# Varying a minibinder against an Ignicoccus protein

The target was a Nitrosopumilus output domain-containing protein from Ignicoccus, with the sequence: MPKYPDFLRQVFNVVIAEHQNEIGSRLASDLRRMVWTAESKFKFNSFEVEDPREGLKKYFETEFAEVLKLLKPYKNVVEDLIEKVEEYYGKELAEILREKYKKIVSKEN

The starting binder, 90 residues long, was: QIYLDVKNAIENATILKELIEKKYTPKNRKEFIEELEYFLEFLGDNLGKLKKEVKKLIKDLKKNKKDPKKALKKFKKAIEEAKEEYKKNQ

This is the structural model for those sequences.
């Protein structure tokens, strides 16, 4: 099971690479950097949190939301990411991510 | 080695600077050094001045400094200069 740095940079970069032709090289490059900075914010905002699951919940509800906003038109990319989160971290964290994306899509106005 | 493009290098540097300003303590010094060392791997020679200031910041943090404000001021200046150069080339 991947740890925080490996999950955020390694797994997400695989998903981006699988979809790079669809989303284009410009957006793929921006997303890789945004995931990097979101991971950095999570790491240092959660540095003294004793339960990694609480830190990851906070990350998906806050820092990772900016990544999801850029992925608004790319539901298939987000679905693949949610599947990876479910596989590695379970249904609860995957559903937090899914609900956050639904709110982003429905609140665009 | 695939380097960050100029825009994303500037944005990553800006976020790292802000994180150090807001979150640095002696307890997380090693983690910031590691994050900066990783960032350094993705800076090409076209960002040589920024790269140089990142190296200086790493060196200062390795000296176990309690307050990195002086090194951060120089890092901030390098970020602003990179931003101006980027805008000039647009």

The site on the target was mostly helical. Arg26, Ser29, Asp30 and Arg33 formed a polar end, Trp36, Thr37 and Ser40 the middle, and Phe44 and the loop residue Phe47 an aromatic end, with Arg9, Lys41 and Lys43 adding positive charge. The binder covered this surface chiefly with its first two helices.

All structures and effects here were computed, and none was measured in a laboratory. Each variant carried one or more replacements in the binder and was compared with the incumbent, the best design up to that point.

## Asn8Ser, Asn28Lys and Glu31His

Asn8, in the binder's first helix, hydrogen-bonded to target Ser29, Asp30 and Arg33. In the second helix, Asn28 and Glu31 both lay against target Phe44 and Phe47, and Glu31 also touched Lys43. Replacing all three was predicted to impair binding severely. The variant had no reliable placement on the target, and the loss could not be assigned to one replacement.

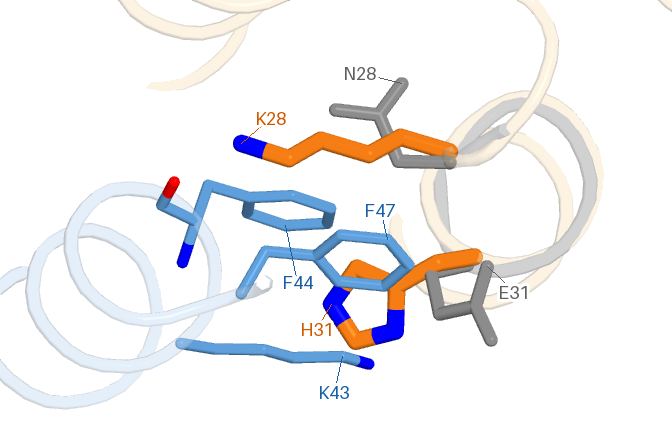
Glu31His and Asn28Lys laid onto the earlier design's pose near target Lys43, Phe44 and Phe47, with old side chains gray, new ones orange and target residues blue. Each close-up shows one of several predicted models, with close polar atoms joined by dashes; the discussion ignores those that don't recur across predictions.

## Asn28Tyr

Tyrosine took the place of the small amide resting on target Phe44 and Phe47. The predicted effect was strongly negative, and the binding geometry became uncertain. Aromatic rings often pack well together, but this one may have lacked room.

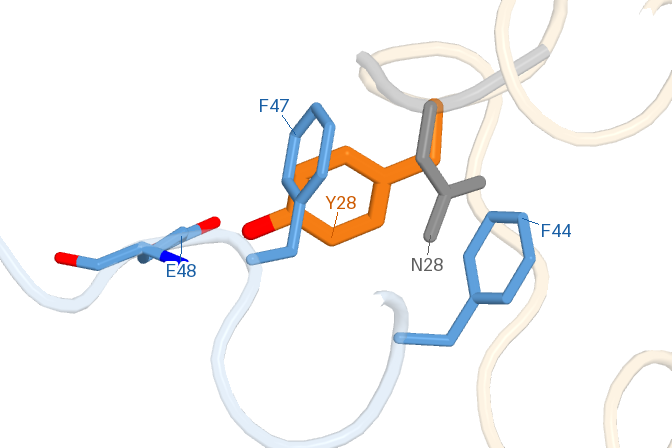
Asn28Tyr laid onto the earlier pose beside target Phe44, Phe47 and Glu48.

## Asn28Lys

The same asparagine, beside the target's two phenylalanines, became a long, positively charged lysine. Predicted binding was greatly reduced, with no dependable structure to explain why. In the starting design, this replacement alone was enough for a loss as severe in kind as the first variant's.

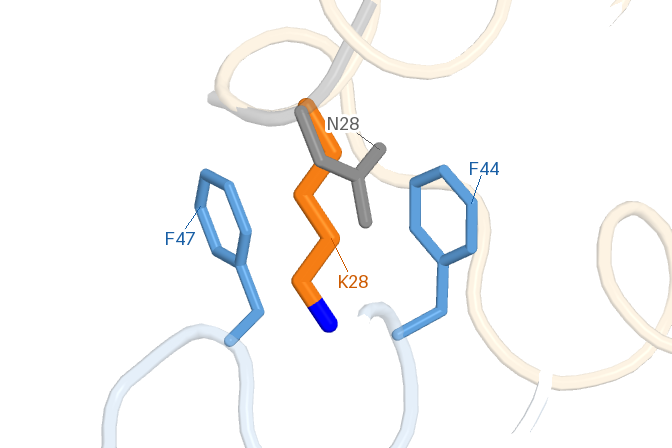
Asn28Lys laid onto the earlier pose beside target Phe44 and Phe47.

## Leu4Phe, Asn8Leu and Phe42Trp

Binder Leu4, in the opening loop, touched target Arg33, Asn8 supplied hydrogen bonds nearby, and binder Phe42 met target Trp36. The combination was computed to be highly unfavorable, leaving no trustworthy complex. Leucine cannot make asparagine's side-chain hydrogen bonds, a plausible cost, although either enlarged side chain could also have interfered.

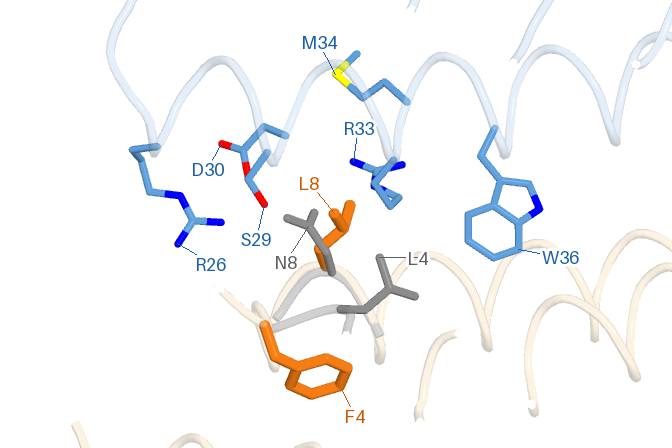
Asn8Leu and Leu4Phe laid onto the earlier pose near target Arg26, Ser29, Asp30, Arg33 and Trp36.

## Asn12Glu

Asn12 sat in the first helix against target Arg33, Trp36 and Thr37. Glutamate there was predicted to impair binding sharply, and no convincing arrangement emerged. Despite the neighboring arginine, a carboxylate may have been costly to shield from water beside the tryptophan.

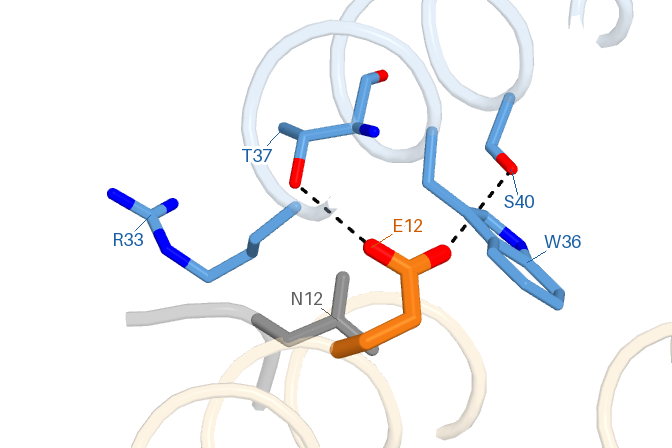
Asn12Glu with target Arg33, Trp36, Thr37 and Ser40.

## Asn12Ile, Ile15Thr and Asn28Lys

This variant altered Asn12 at the center of the site, Ile15 against target Thr37 and Lys41, and Asn28 at the aromatic end. Predicted binding was improved, and it became the incumbent, carrying all three replacements forward.

Ile12 packed against target Arg33 and Trp36, Thr15 kept its predecessor's partners, and Lys28 lay on Phe47. Binder Asn8 traded its hydrogen bond with target Asp30 for one to the Ser29 backbone. Isoleucine plausibly suited the indole ring and the arginine's hydrocarbon stem, though its contribution was not isolated. Lys28 had been damaging alone, so its effect evidently depended on the surrounding sequence.

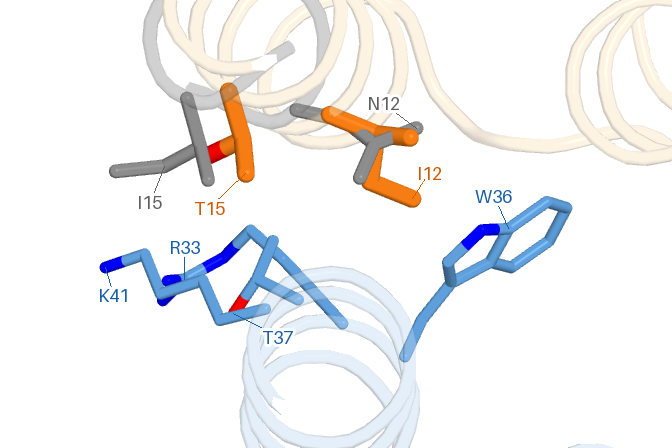
Asn12Ile and Ile15Thr with target Arg33, Trp36, Thr37 and Lys41.

## Lys27His

In the new incumbent, binder Lys27 touched target Phe47 and formed a salt bridge with Glu48. With histidine there, predicted binding was essentially unchanged, and lysine stayed. His27 kept the Phe47 contact without the salt bridge, while binder Asn8 and Glu35 gained hydrogen bonds to target Asp30 and Trp36. The bridge was apparently dispensable, or these gains offset its loss.

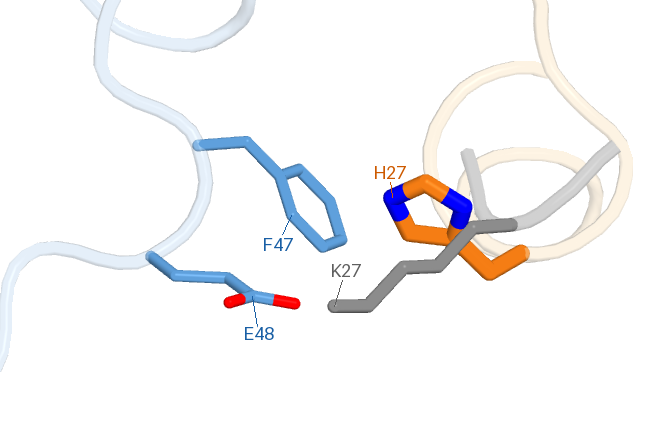
Lys27His with target Phe47 and Glu48.

## Glu31His

Binder Glu31 lay against target Lys43, Phe44 and Phe47. Histidine, now introduced by itself, was computed to be favorable and joined the incumbent. His31 contacted both phenylalanines and target Met1. A flat, largely neutral ring probably suited this aromatic patch better than a carboxylate, a benefit that could not be seen in the first variant's combination.

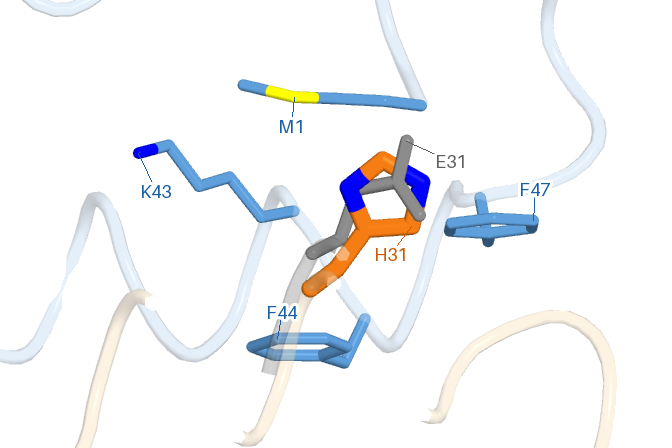
Glu31His with target Met1, Lys43, Phe44 and Phe47.

## Tyr38Phe

This replacement removed the hydroxyl from Tyr38, a second-helix residue resting on target Trp36. The predicted effect was neutral, so the incumbent kept tyrosine. Phe38 touched both Trp36 and target Arg9, suggesting that the hydroxyl added little.

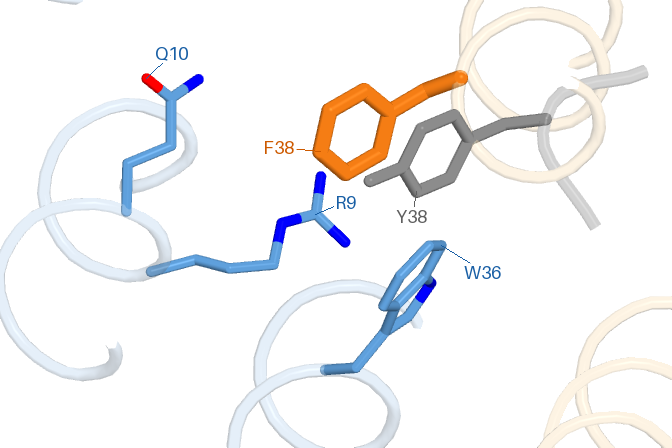
Tyr38Phe with target Arg9, Gln10 and Trp36.

## Ile2Tyr, Asn8Ser and Arg29Ala

Binder Ile2 and Arg29 had no consistent target partners, whereas Asn8 hydrogen-bonded to target Ser29 and Arg33. Together the replacements were predicted to impair binding. Tyr2 reached target Arg32, but Ser8 kept only the hydrogen bond to Ser29, and binder Lys27 lost its contacts with target Phe47 and Glu48. The shortened side chain at position 8 was a reasonable suspect, though this variant could not single it out.

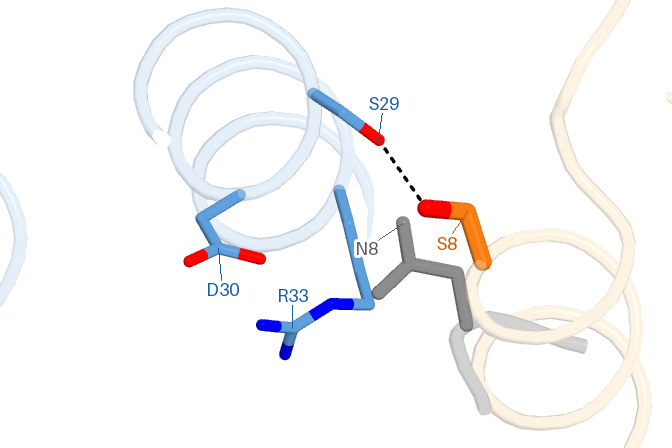
Asn8Ser with target Ser29, Asp30 and Arg33.

## His31Tyr and Phe32Leu

Binder His31 touched target Met1, Phe44 and Phe47, and its neighbor Phe32 also lay on Phe44. Predicted binding was reduced when both were replaced. Tyr31 kept the phenylalanines and exchanged Met1 for Lys43, while Leu32 still reached Phe44. Such similar contacts did not explain the loss, which could have come from either replacement.

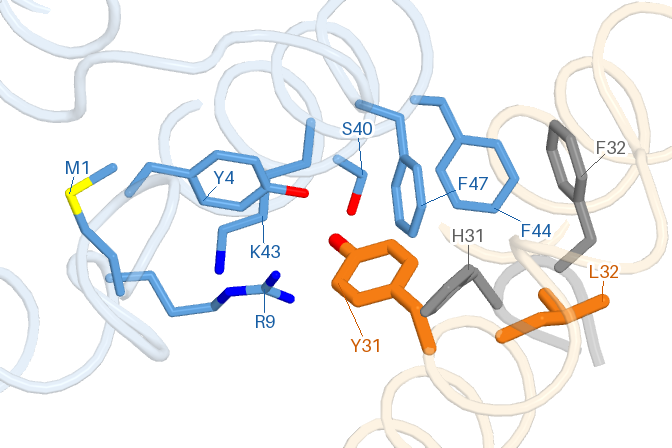
His31Tyr and Phe32Leu with target residues including Met1, Lys43, Phe44 and Phe47.

## Glu11Asp and Lys28Val

Binder Glu11 formed a salt bridge with target Arg33. Lys28 rested on target Phe47 and, in this incumbent, hydrogen-bonded to the Phe44 backbone. Shortening both was computed to be very unfavorable, and the binder could not be placed with confidence. Aspartate may have fallen short of the arginine, and valine has no side-chain hydrogen-bond donor.

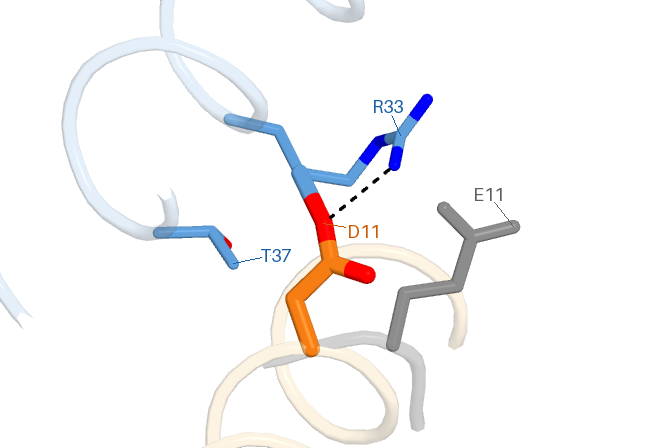
Glu11Asp with target Arg33 and Thr37.

## Glu11Ala, Lys28Glu and Phe39Met

Here binder Glu11, the partner of target Arg33, changed along with Lys28 beside target Phe47 and Phe39 against target Trp36. The predicted effect was negative and large, with no credible docked structure. A lost salt bridge, a reversed charge and a missing aromatic ring were all possible causes.

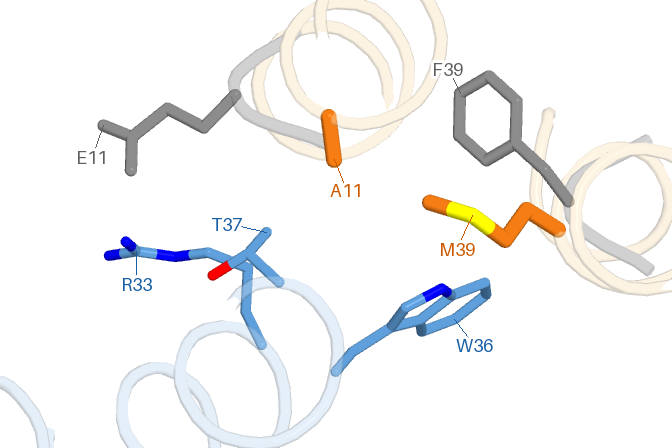
Glu11Ala and Phe39Met laid onto the earlier pose near target Arg33, Trp36 and Thr37.

## Asp5Tyr

Asp5, in the binder's opening loop, only grazed target Ser29. With tyrosine in its place, predicted binding was drastically reduced and the complex was poorly defined. So light a contact did not account for the result. Aspartate may have helped shape the approach to the first helix, or the ring may have crowded the target.

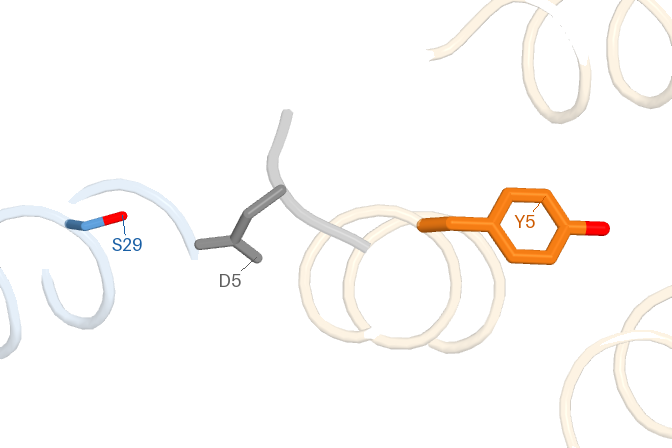
Asp5Tyr laid onto the earlier pose beside target Ser29.

## Glu11Gln, Ile12Asn and Lys28Phe

Binder Glu11 paired with target Arg33, Ile12 packed on Arg33, Trp36 and Thr37, and Lys28 met Phe44 and Phe47. These replacements were predicted to impair binding heavily, and no reliable pose remained. Restoring Asn12 removed a hydrophobic contact, which fitted the idea that isoleucine mattered. However, positions 11 and 28 had again changed together, so their roles stayed entangled.

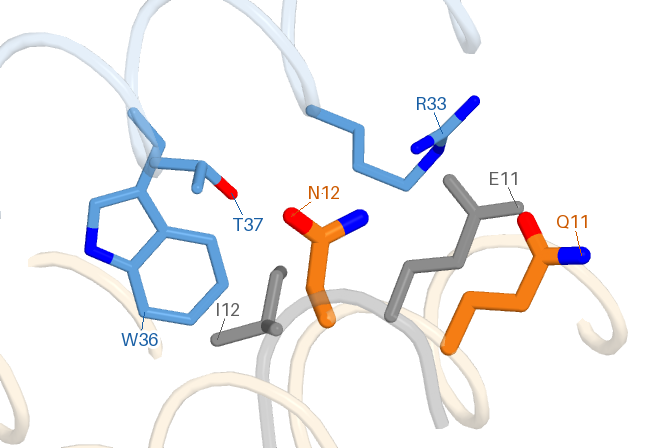
Ile12Asn and Glu11Gln with target Arg33, Trp36 and Thr37.

## Phe42Ala and Lys83Glu

Binder Phe42 lay against target Trp36, while Lys83, in the fourth helix, made no lasting contact with the target. The predicted effect was positive, and both replacements passed into the incumbent.

Ala42 still touched Trp36, and Glu83 stayed clear of the interface. Binder His31 gained a contact with target Lys43, and Tyr38 one with Arg9. Removing the ring may have let the second helix settle closer, but an indirect contribution from Glu83 could not be excluded.

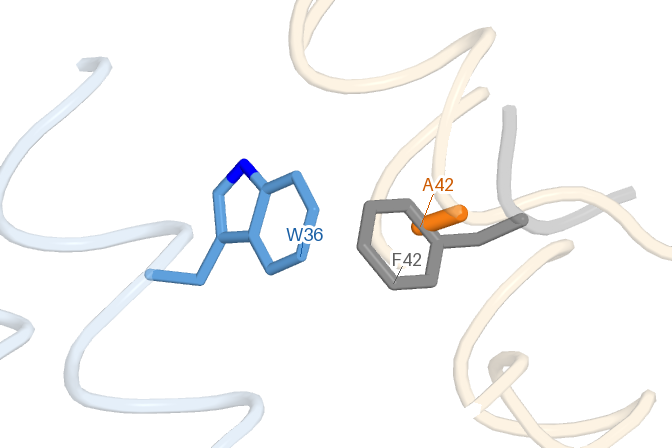
Phe42Ala with target Trp36.

## Asp5Glu, Leu19Ala and Phe32Trp

Binder Asp5 now hydrogen-bonded to target Ser29, Leu19 spanned Ser40, Lys41 and Phe44, and Phe32 met Phe44 too. This variant was computed to be strongly unfavorable and had no well-defined position on the target. Alanine might have left a gap beside Phe44, tryptophan might have crowded it, or glutamate might have disturbed the loop.

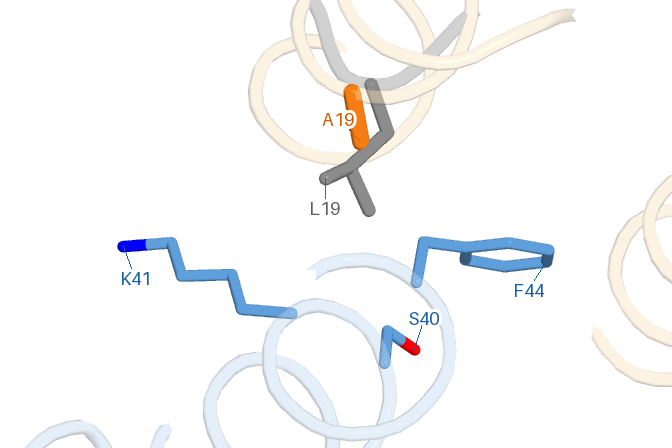
Leu19Ala laid onto the earlier pose near target Ser40, Lys41 and Phe44.

## Asn8Ser

Binder Asn8 hydrogen-bonded to target Arg33 and to both the side chain and backbone of Ser29. With serine as the only replacement, predicted binding was reduced, and the incumbent stood. Ser8 still touched Arg33 but made none of those hydrogen bonds. The longer amide, able to donate and accept at once, was probably needed to bridge the two residues.

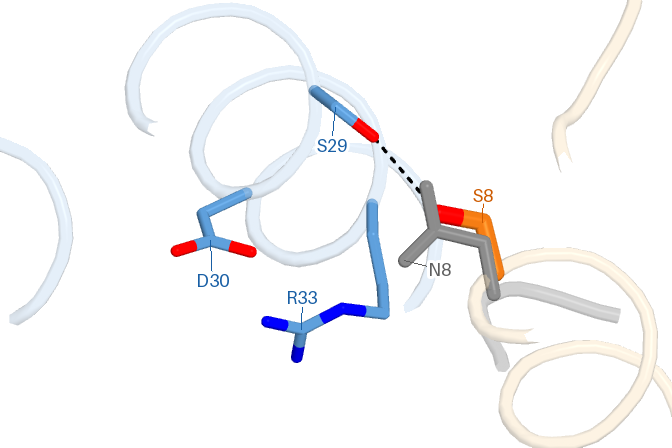
Asn8Ser with target Ser29, Asp30 and Arg33.

## The resulting design

The best design carried Asn12Ile, Ile15Thr, Asn28Lys, Glu31His, Phe42Ala and Lys83Glu. Its interface was modelled with confidence, and its predicted binding was far better than that of the start.

Its sequence was: QIYLDVKNAIEIATTLKELIEKKYTPKKRKHFIEELEYFLEALGDNLGKLKKEVKKLIKDLKKNKKDPKKALKKFKKAIEEAEEEYKKNQ

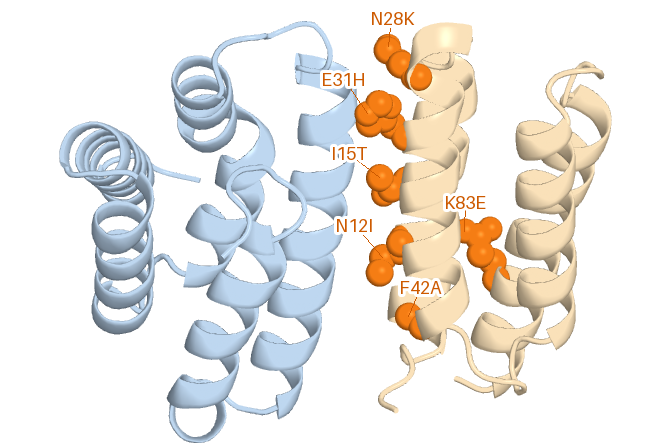
The whole final complex, with the target pale blue, the binder pale orange and side chains that differ from the start as orange spheres.

## What this target wanted from a binder

At the polar end, the predictions favored asparagine at binder position 8, bridging target Ser29 and Arg33, and a small aspartate at position 5. Binder Glu11 supplied a salt bridge to Arg33, although it was never varied alone.

In the middle, they favored hydrophobic cover for target Trp36, provided by binder Ile12, Phe39 and either tyrosine or phenylalanine at 38. Alanine sufficed at 42, in company with Glu83. Binder Thr15 met target Thr37 and Lys41, and Glu35, never replaced, paired with Arg9 and Lys43.

At the aromatic end, they favored histidine over glutamate at binder position 31, with Leu19 and Phe32 retained against target Phe44. Lysine at 28 succeeded only once Ile12 and Thr15 accompanied it, while position 27 accepted lysine or histidine.

The clearest things to avoid, by these predictions, were tyrosine at binder position 5, serine at 8, glutamate at 12 and, at least in the starting design, tyrosine or an unaccompanied lysine at 28.